User: The target is the bacterial small ribosomal subunit protein uS8.

Target sequence: MDKISNLIISIKNASNARKEYASVPFSKFKLEIAELLQKENYIKSVSKKGKKVKKTLELEISYNEDKSPKITDVKRVSKLSKRIYFGVKDIRTVKGGKGLLVLSTPKGILTDRQARKEGVGGEALFKIW

Starting minibinder: MTKKDLREMIKILEEIMQILRKLIDVLDNPDEDGEDDDAIDQLQRRLRQYMFLFREVRDEAAQ

Co-folded model of the target and the binder:
Amino acid sequence: MDKISNLIISIKNASNARKEYASVPFSKFKLEIAELLQKENYIKSVSKKGKKVKKTLELEISYNEDKSPKITDVKRVSKLSKRIYFGVKDIRTVKGGKGLLVLSTPKGILTDRQARKEGVGGEALFKIW
Amino acid sequence: MTKKDLREMIKILEEIMQILRKLIDVLDNPDEDGEDDDAIDQLQRRLRQYMFLFREVRDEAAQ
């Protein structure tokens, strides 16, 4: 299972189990993705924990007022076995605008909206709604 | 295909060359902390991103 799948599955599982936190092994790439998800209000906070050798990324899960999950589902798009890239013209909205596509672009980790605004395409990592 | 298209393609290729040089530097200077794995992964992702961007600009210019 790749690093991105580990991250998004851990968040989905924790959210479905109504846990306050999810924890995954740290990487700079995961941190960038988690910070985007925090900005988009799918998680409340992200923290780097532990020492150099055993660094972890701790994610505070966000819930609706009725304690239901804010995350309905996550879907991996690009995989190590088959990488999927979209040019800016090929980027489509997710769930009619109620979700987002996360892309890895030359300008950083961006949502579909940000990627269109910046005029760049990239590797379509996953969808979340 | 315009001169602007060619200049953009050259600029992207220069970024690719810089990334390749940085990859060589990382491979020549192993880090004891294991941060090299993150650095190599990040550089490899950037390389793939610029290779895709180059192809897009090239294909758009050919239309």

Every structure and binding effect discussed here is a computational prediction, not a measurement.

What does R48W + F52Y + E56L do in the first round?

Model: Predicted affinity falls. All three changes lie in the binder's second helix, but neither version can be placed reliably on the target, so contacts cannot explain the drop. The starting sequence remains the working design.

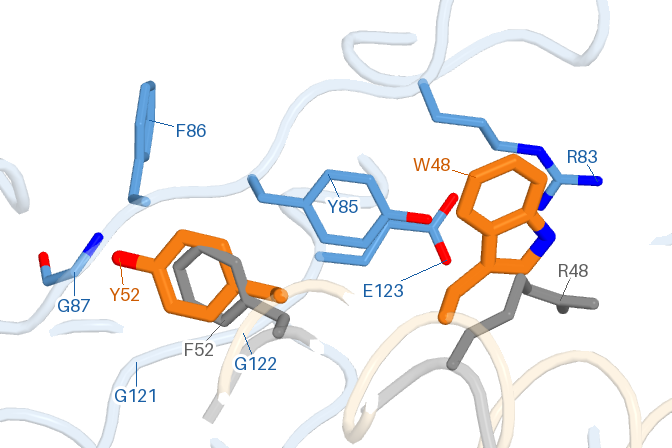
F52Y and R48W near target R83, Y85 and E123, with old side chains gray, new ones orange and target residues blue. Here and below, any dashes link polar atoms that lie close in one sampled model; the discussion ignores those that don't recur across predictions.

User: What about D41L?

Model: It is expected to hurt. Leucine removes a negative charge from the second helix, and the binder still has no dependable placement. The change is dropped.

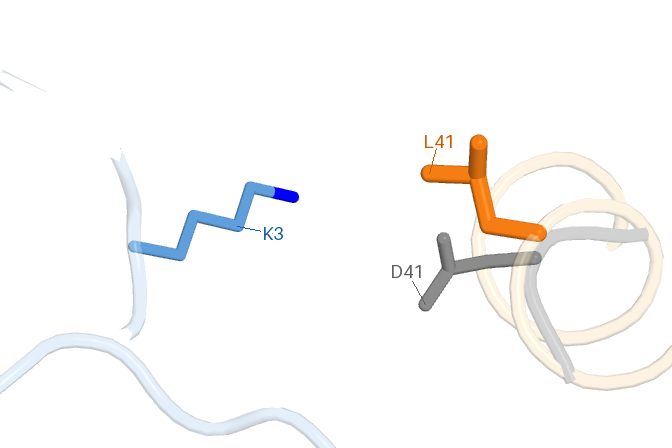
D41L beside target K3.

User: And G34E + R45Y?

Model: This pair also lowers predicted affinity. A loop glycine becomes glutamate and a second-helix arginine becomes tyrosine, with no trustworthy interface to interpret. Neither is kept.

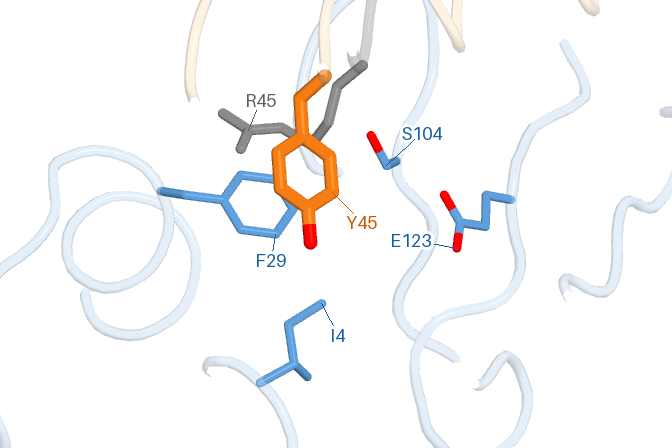
R45Y with target I4, F29, S104 and E123.

User: How does G34E + D41L fare?

Model: Predicted affinity falls, so the starting sequence stays. With the loop glutamate added to the leucine, the binder's position remains uncertain, as does the reason for the loss.

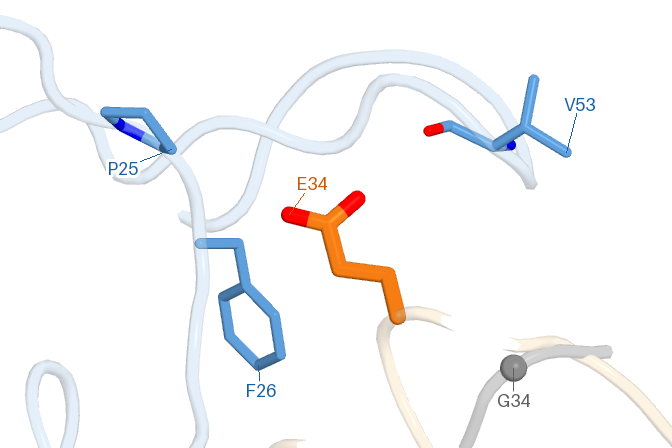
G34E near target P25, F26 and V53.

User: What happens with R45Y + Q49A?

Model: Predicted affinity rises sharply, and this becomes the working design. The binder now has a well-defined position. Its Y45 rests against target I4, F29, E123 and L125, while A49, one helical turn along, meets target T105 and P106. An aromatic ring plausibly suits that largely hydrophobic patch, and alanine may let the helix approach closely. R45Y did not produce this result alongside G34E, so it may need the smaller neighbor.

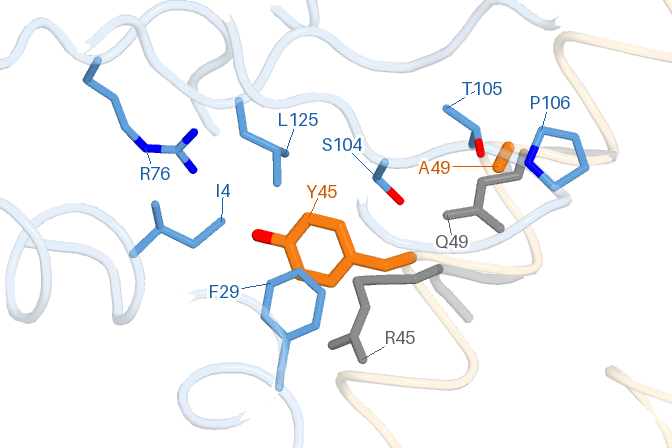
R45Y and Q49A among target I4, F29, T105, P106 and L125.

User: From there, what does D38E + Y45N do?

Model: It is expected to hurt badly and is discarded. Binder D38 had hydrogen-bonded to the backbone of target K28 and F29, and Y45 had covered the hydrophobic patch; now the placement is unreliable. Glutamate may be too long for those bonds, or asparagine too small and polar for the patch.

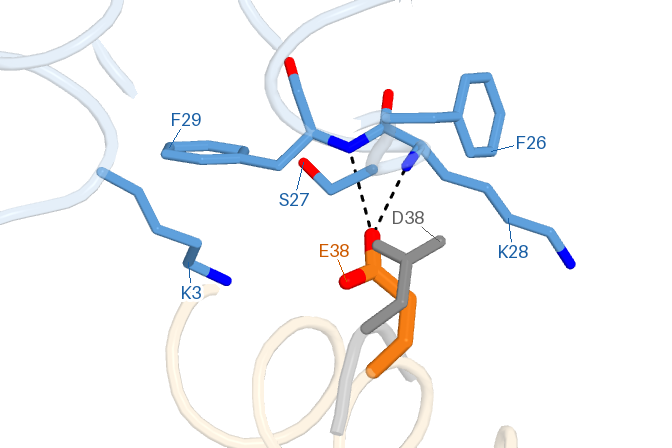
D38E beside target S27, K28 and F29.

User: And E35D + A49Q?

Model: Predicted affinity drops steeply, so neither carries forward. The binder's loop residue E35 had formed a salt bridge with target K55, and A49 had sat against target T105 and P106. No clear docking survives. Glutamine could crowd that close approach, though this round alone cannot separate the changes.

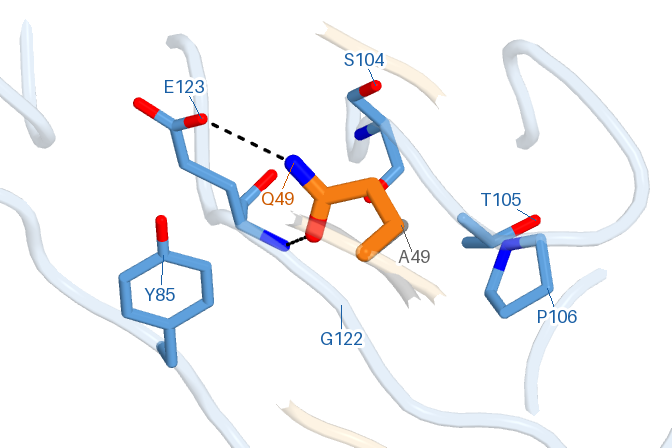
A49Q with target S104, T105, P106 and E123.

User: What comes of D37E + F52L?

Model: A large fall in predicted affinity, and the pair is set aside. In the second helix, D37 had only grazed target K3, whereas F52 had lain across target Y85, F86, G87, G121 and G122. The variant has no dependable placement. Losing the broad, flat ring seems the likelier cause, although it is not isolated.

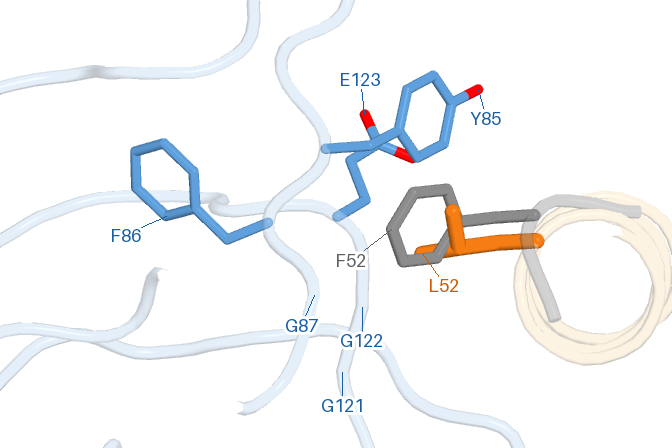
F52L against target Y85, F86, G87, G121 and G122.

User: What about E35D alone?

Model: Predicted affinity barely moves, and E35 stays. The shorter aspartate loses the salt bridge to target K55 without finding a steady replacement, so that bridge appears dispensable. This points to A49Q as the main problem in E35D + A49Q.

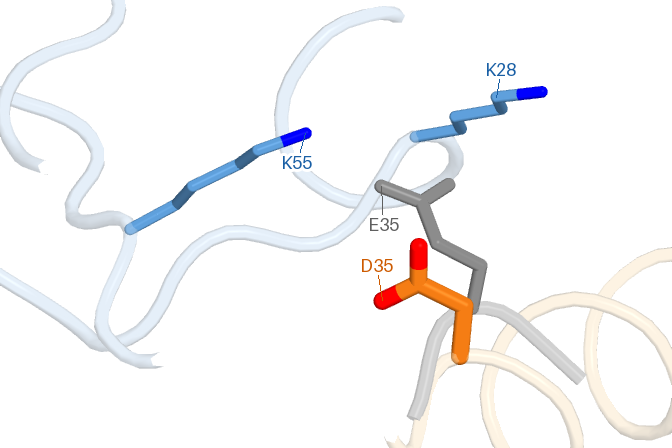
E35D near target K28 and K55.

User: How does G34E + Q42M + Y50W turn out?

Model: It is expected to help, and all three join the working design. Binder position 34 has no lasting target contact before or after. In the second helix, M42 lies against target K28 and F29 as glutamine did, and W50 meets target P106 as tyrosine did. Binder Y45 also gains a hydrogen bond to target R76. Methionine may better suit the phenyl ring and the lysine's carbon chain, but no single change can be credited.

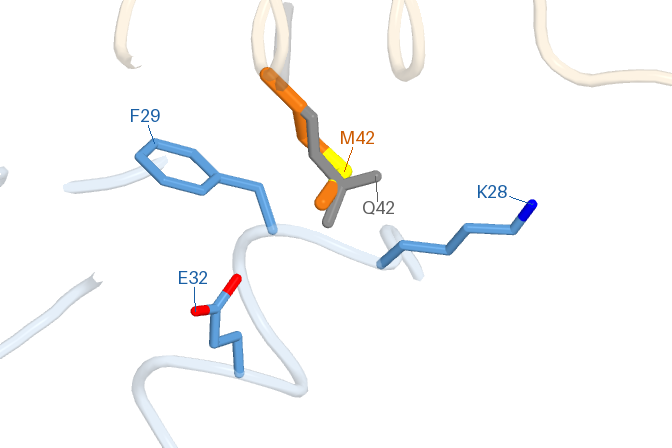
Q42M beside target K28, F29 and E32.

User: What does D25E do?

Model: Predicted affinity stays about level. This position in the binder's first helix makes no persistent target contact with either acidic side chain. D25 is retained.

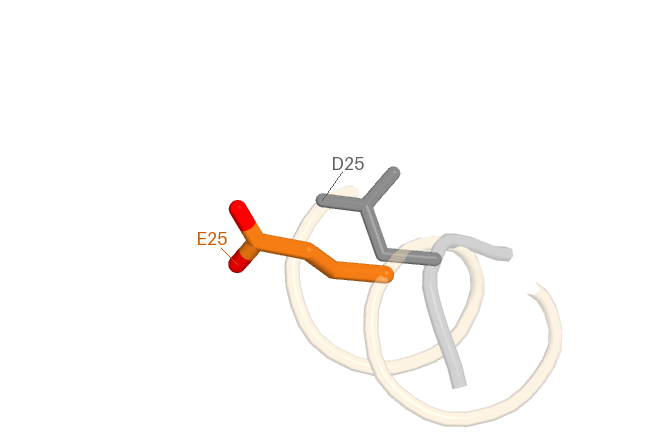
D25E, with no target residue close enough to draw.

User: And a round with Y45D + R46E + A49Q?

Model: Predicted affinity falls a long way, and none is kept. Binder D45 still touches target F29 and hydrogen-bonds to S104, but gives up the tyrosine's contacts with I4, L125 and R76 and puts negative charge near target E123. Binder E46 loses arginine's faint contact with target T105, P106 and G108. Binder Q49 gains hydrogen bonds to target E123, yet the salt bridges from binder D38 to target K3 and binder R48 to target E123 disappear. The new hydrogen bonds apparently cannot offset the poorer packing and charge pairing.

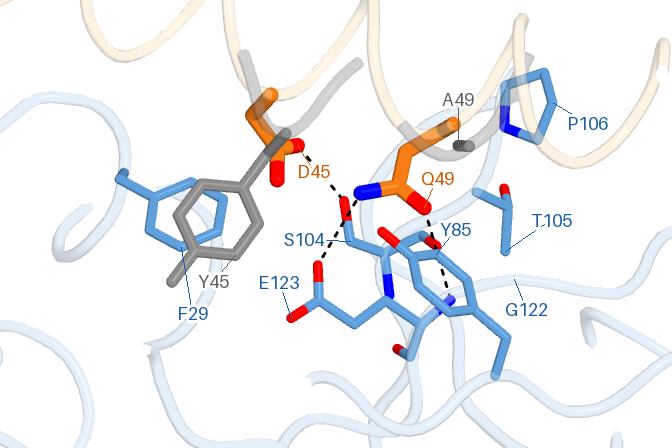
Y45D and A49Q among target F29, S104, P106 and E123.

User: What does D41L do in the present working design?

Model: Here it is expected to help, and it is adopted. Binder D41 had a salt bridge with target K3; leucine instead nestles against both K3 and F29, probably extending the hydrophobic contact beside binder Y45. The same change lowered predicted affinity in the starting sequence, which suggests that it pays only once the helix is seated.

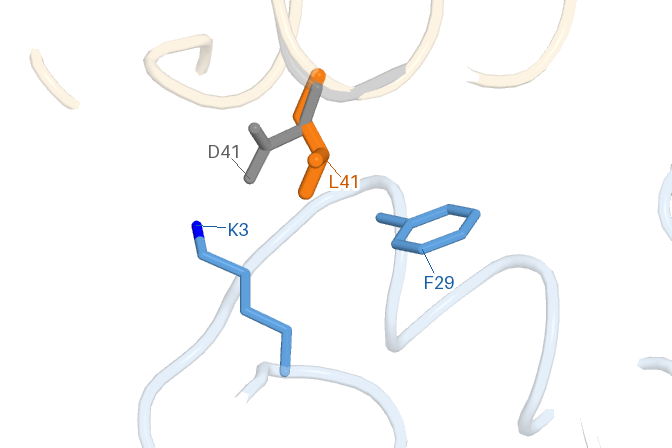
D41L with target K3 and F29.

User: How about D33N + L53Y + R55M?

Model: Predicted affinity goes down, so the working design stands. Binder loop position 33 has no stable contact either way. In the second helix, Y53 meets target P106 as leucine did, and M55 loses arginine's light touch on target Y85. These small differences do not clearly explain the decline.

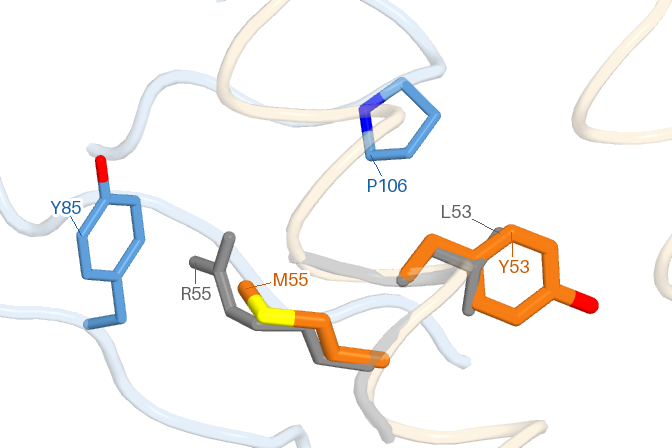
L53Y and R55M near target Y85 and P106.

User: What follows from E34L + R48E + F52M?

Model: The set is expected to hurt severely and is rejected. Binder E34 had no regular partner, but R48 had formed a salt bridge with target E123 while lying against the like-charged R83, and F52 had covered the target surface around Y85 and G121. The docking now becomes uncertain. Glutamate could repel target E123, and methionine may replace a flat ring poorly.

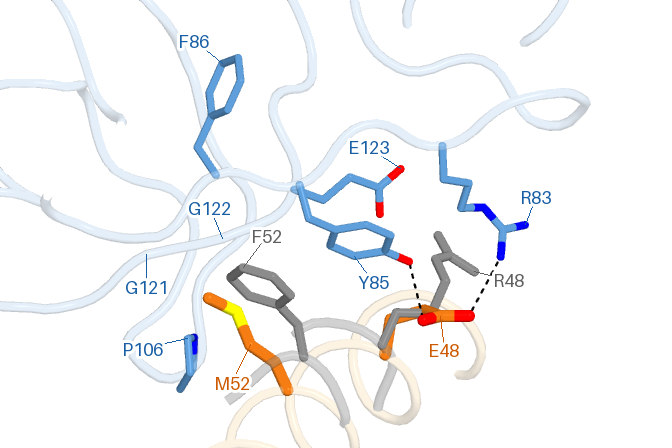
F52M and R48E with target R83, Y85, G121 and E123.

User: And D38S + R48H?

Model: Predicted affinity falls, and both are left behind. Binder S38 only brushes target K3 and S27, losing aspartate's salt bridge to K3 and hydrogen bonds to S27 and the K28 and F29 backbone. Binder H48 hydrogen-bonds to target R83 but lacks the bridge to E123, and binder Y45 loses a backbone hydrogen bond to target S104. New contacts from binder D31 to target K28, and binder D33 to target F26 and K48, seem not to compensate.

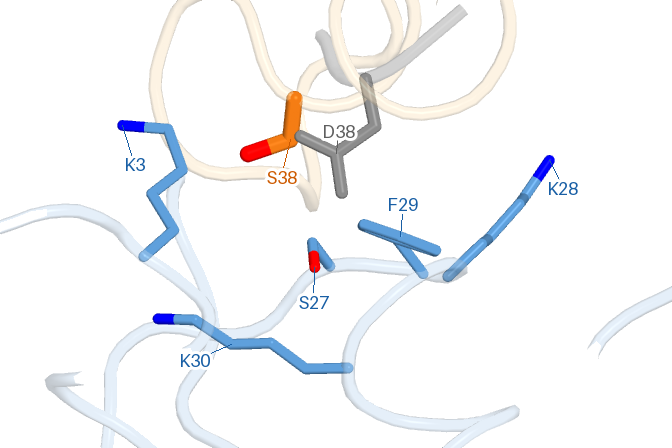
D38S beside target K3, S27, K28 and F29.

User: What about E34Y + D37E + F52V?

Model: Predicted affinity plunges, so the working design is unchanged. Binder E34 and D37 had little or no target contact, while F52 had packed broadly, and the variant cannot be placed with confidence. Valine may be too small for that surface, though D37E also appeared in an earlier large loss and cannot be cleared.

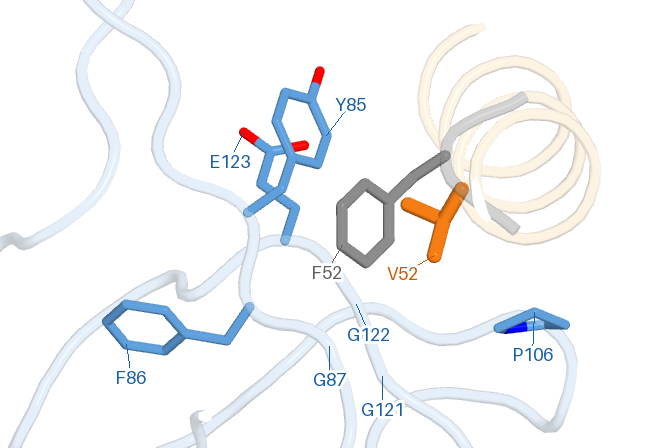
F52V against target Y85, F86, G87, G121 and G122.

User: What happens with the reversal W50Y?

Model: It is expected to make little difference, and W50 stays. Either ring rests on target P106, although with tyrosine here binder Y45 loses its hydrogen bond to target R76. The earlier gain therefore probably owed more to Q42M or G34E, of which only position 42 steadily touches the target.

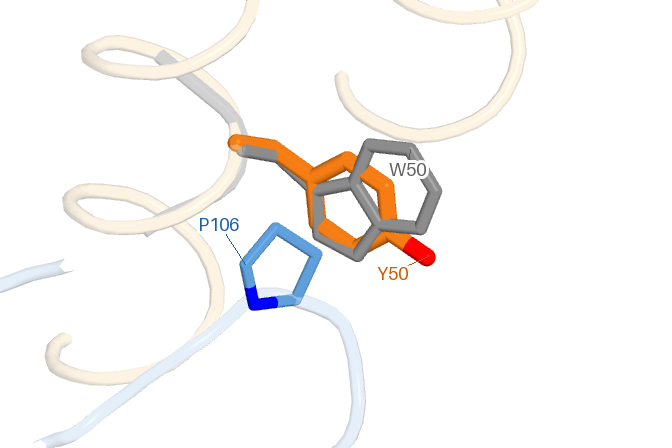
W50Y beside target P106.

User: And E35D + L53A?

Model: Predicted affinity is about the same, and the pair is not adopted. Binder position 35 switches its salt bridge from target K48 to K3, and binder D33 gains one with target K52. Binder A53 scarcely reaches target P106, which leucine had leaned on. That packing may be minor, or the loop's new contacts may offset its loss.

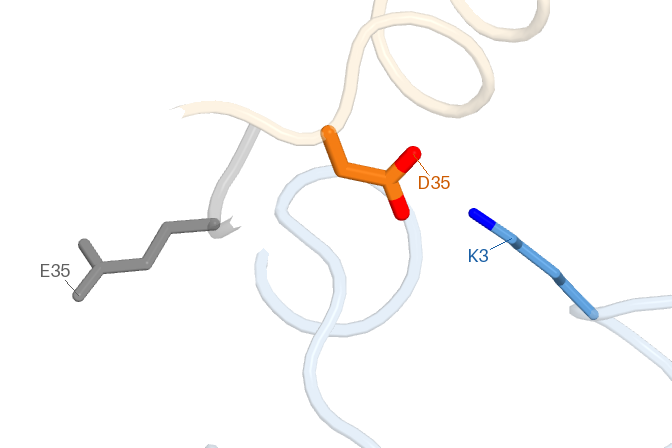
E35D near target K3, with the old binder overlaid on the new pose.

User: Which design comes out best overall, and what does this target want?

Model: The best carries G34E + D41L + Q42M + R45Y + Q49A + Y50W, with a confidently modelled interface and far higher predicted affinity than the start.

Its sequence: MTKKDLREMIKILEEIMQILRKLIDVLDNPDEDEEDDDAILMLQYRLRAWMFLFREVRDEAAQ

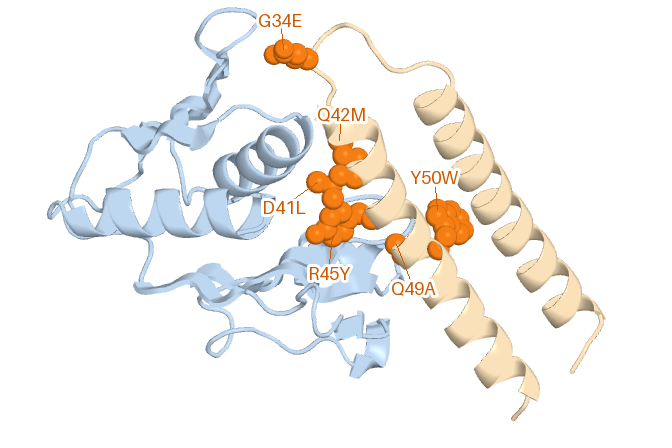
The final complex, with the target pale blue, the binder pale orange and side chains that differ from the start as orange spheres.

The predictions favor a helix with a mostly hydrophobic face. On the binder, that means tyrosine at 45 for the target's I4, F29 and L125 patch, a small alanine at 49 against target T105 and P106, and phenylalanine at 52 across the target's Y85 to G87, G121 and G122. Once that face is seated, nonpolar L41, and probably M42, add useful packing around target F29.

Charged residues flank it: binder D38 engages target K3, S27 and the backbone of K28 and F29, while binder R48 pairs with target E123. The case for D38, R48 and F52 rests on combined changes, so their individual weights are uncertain. Binder positions 25, 35 and 50 tolerate the similar side chains tried.

The predictions argue against small polar or acidic residues at binder position 45, glutamine at 49, nonaromatic replacements at 52, and giving up D38 or R48. They also suggest that extra hydrogen bonds or loop salt bridges are a poor trade for the helix's central contacts.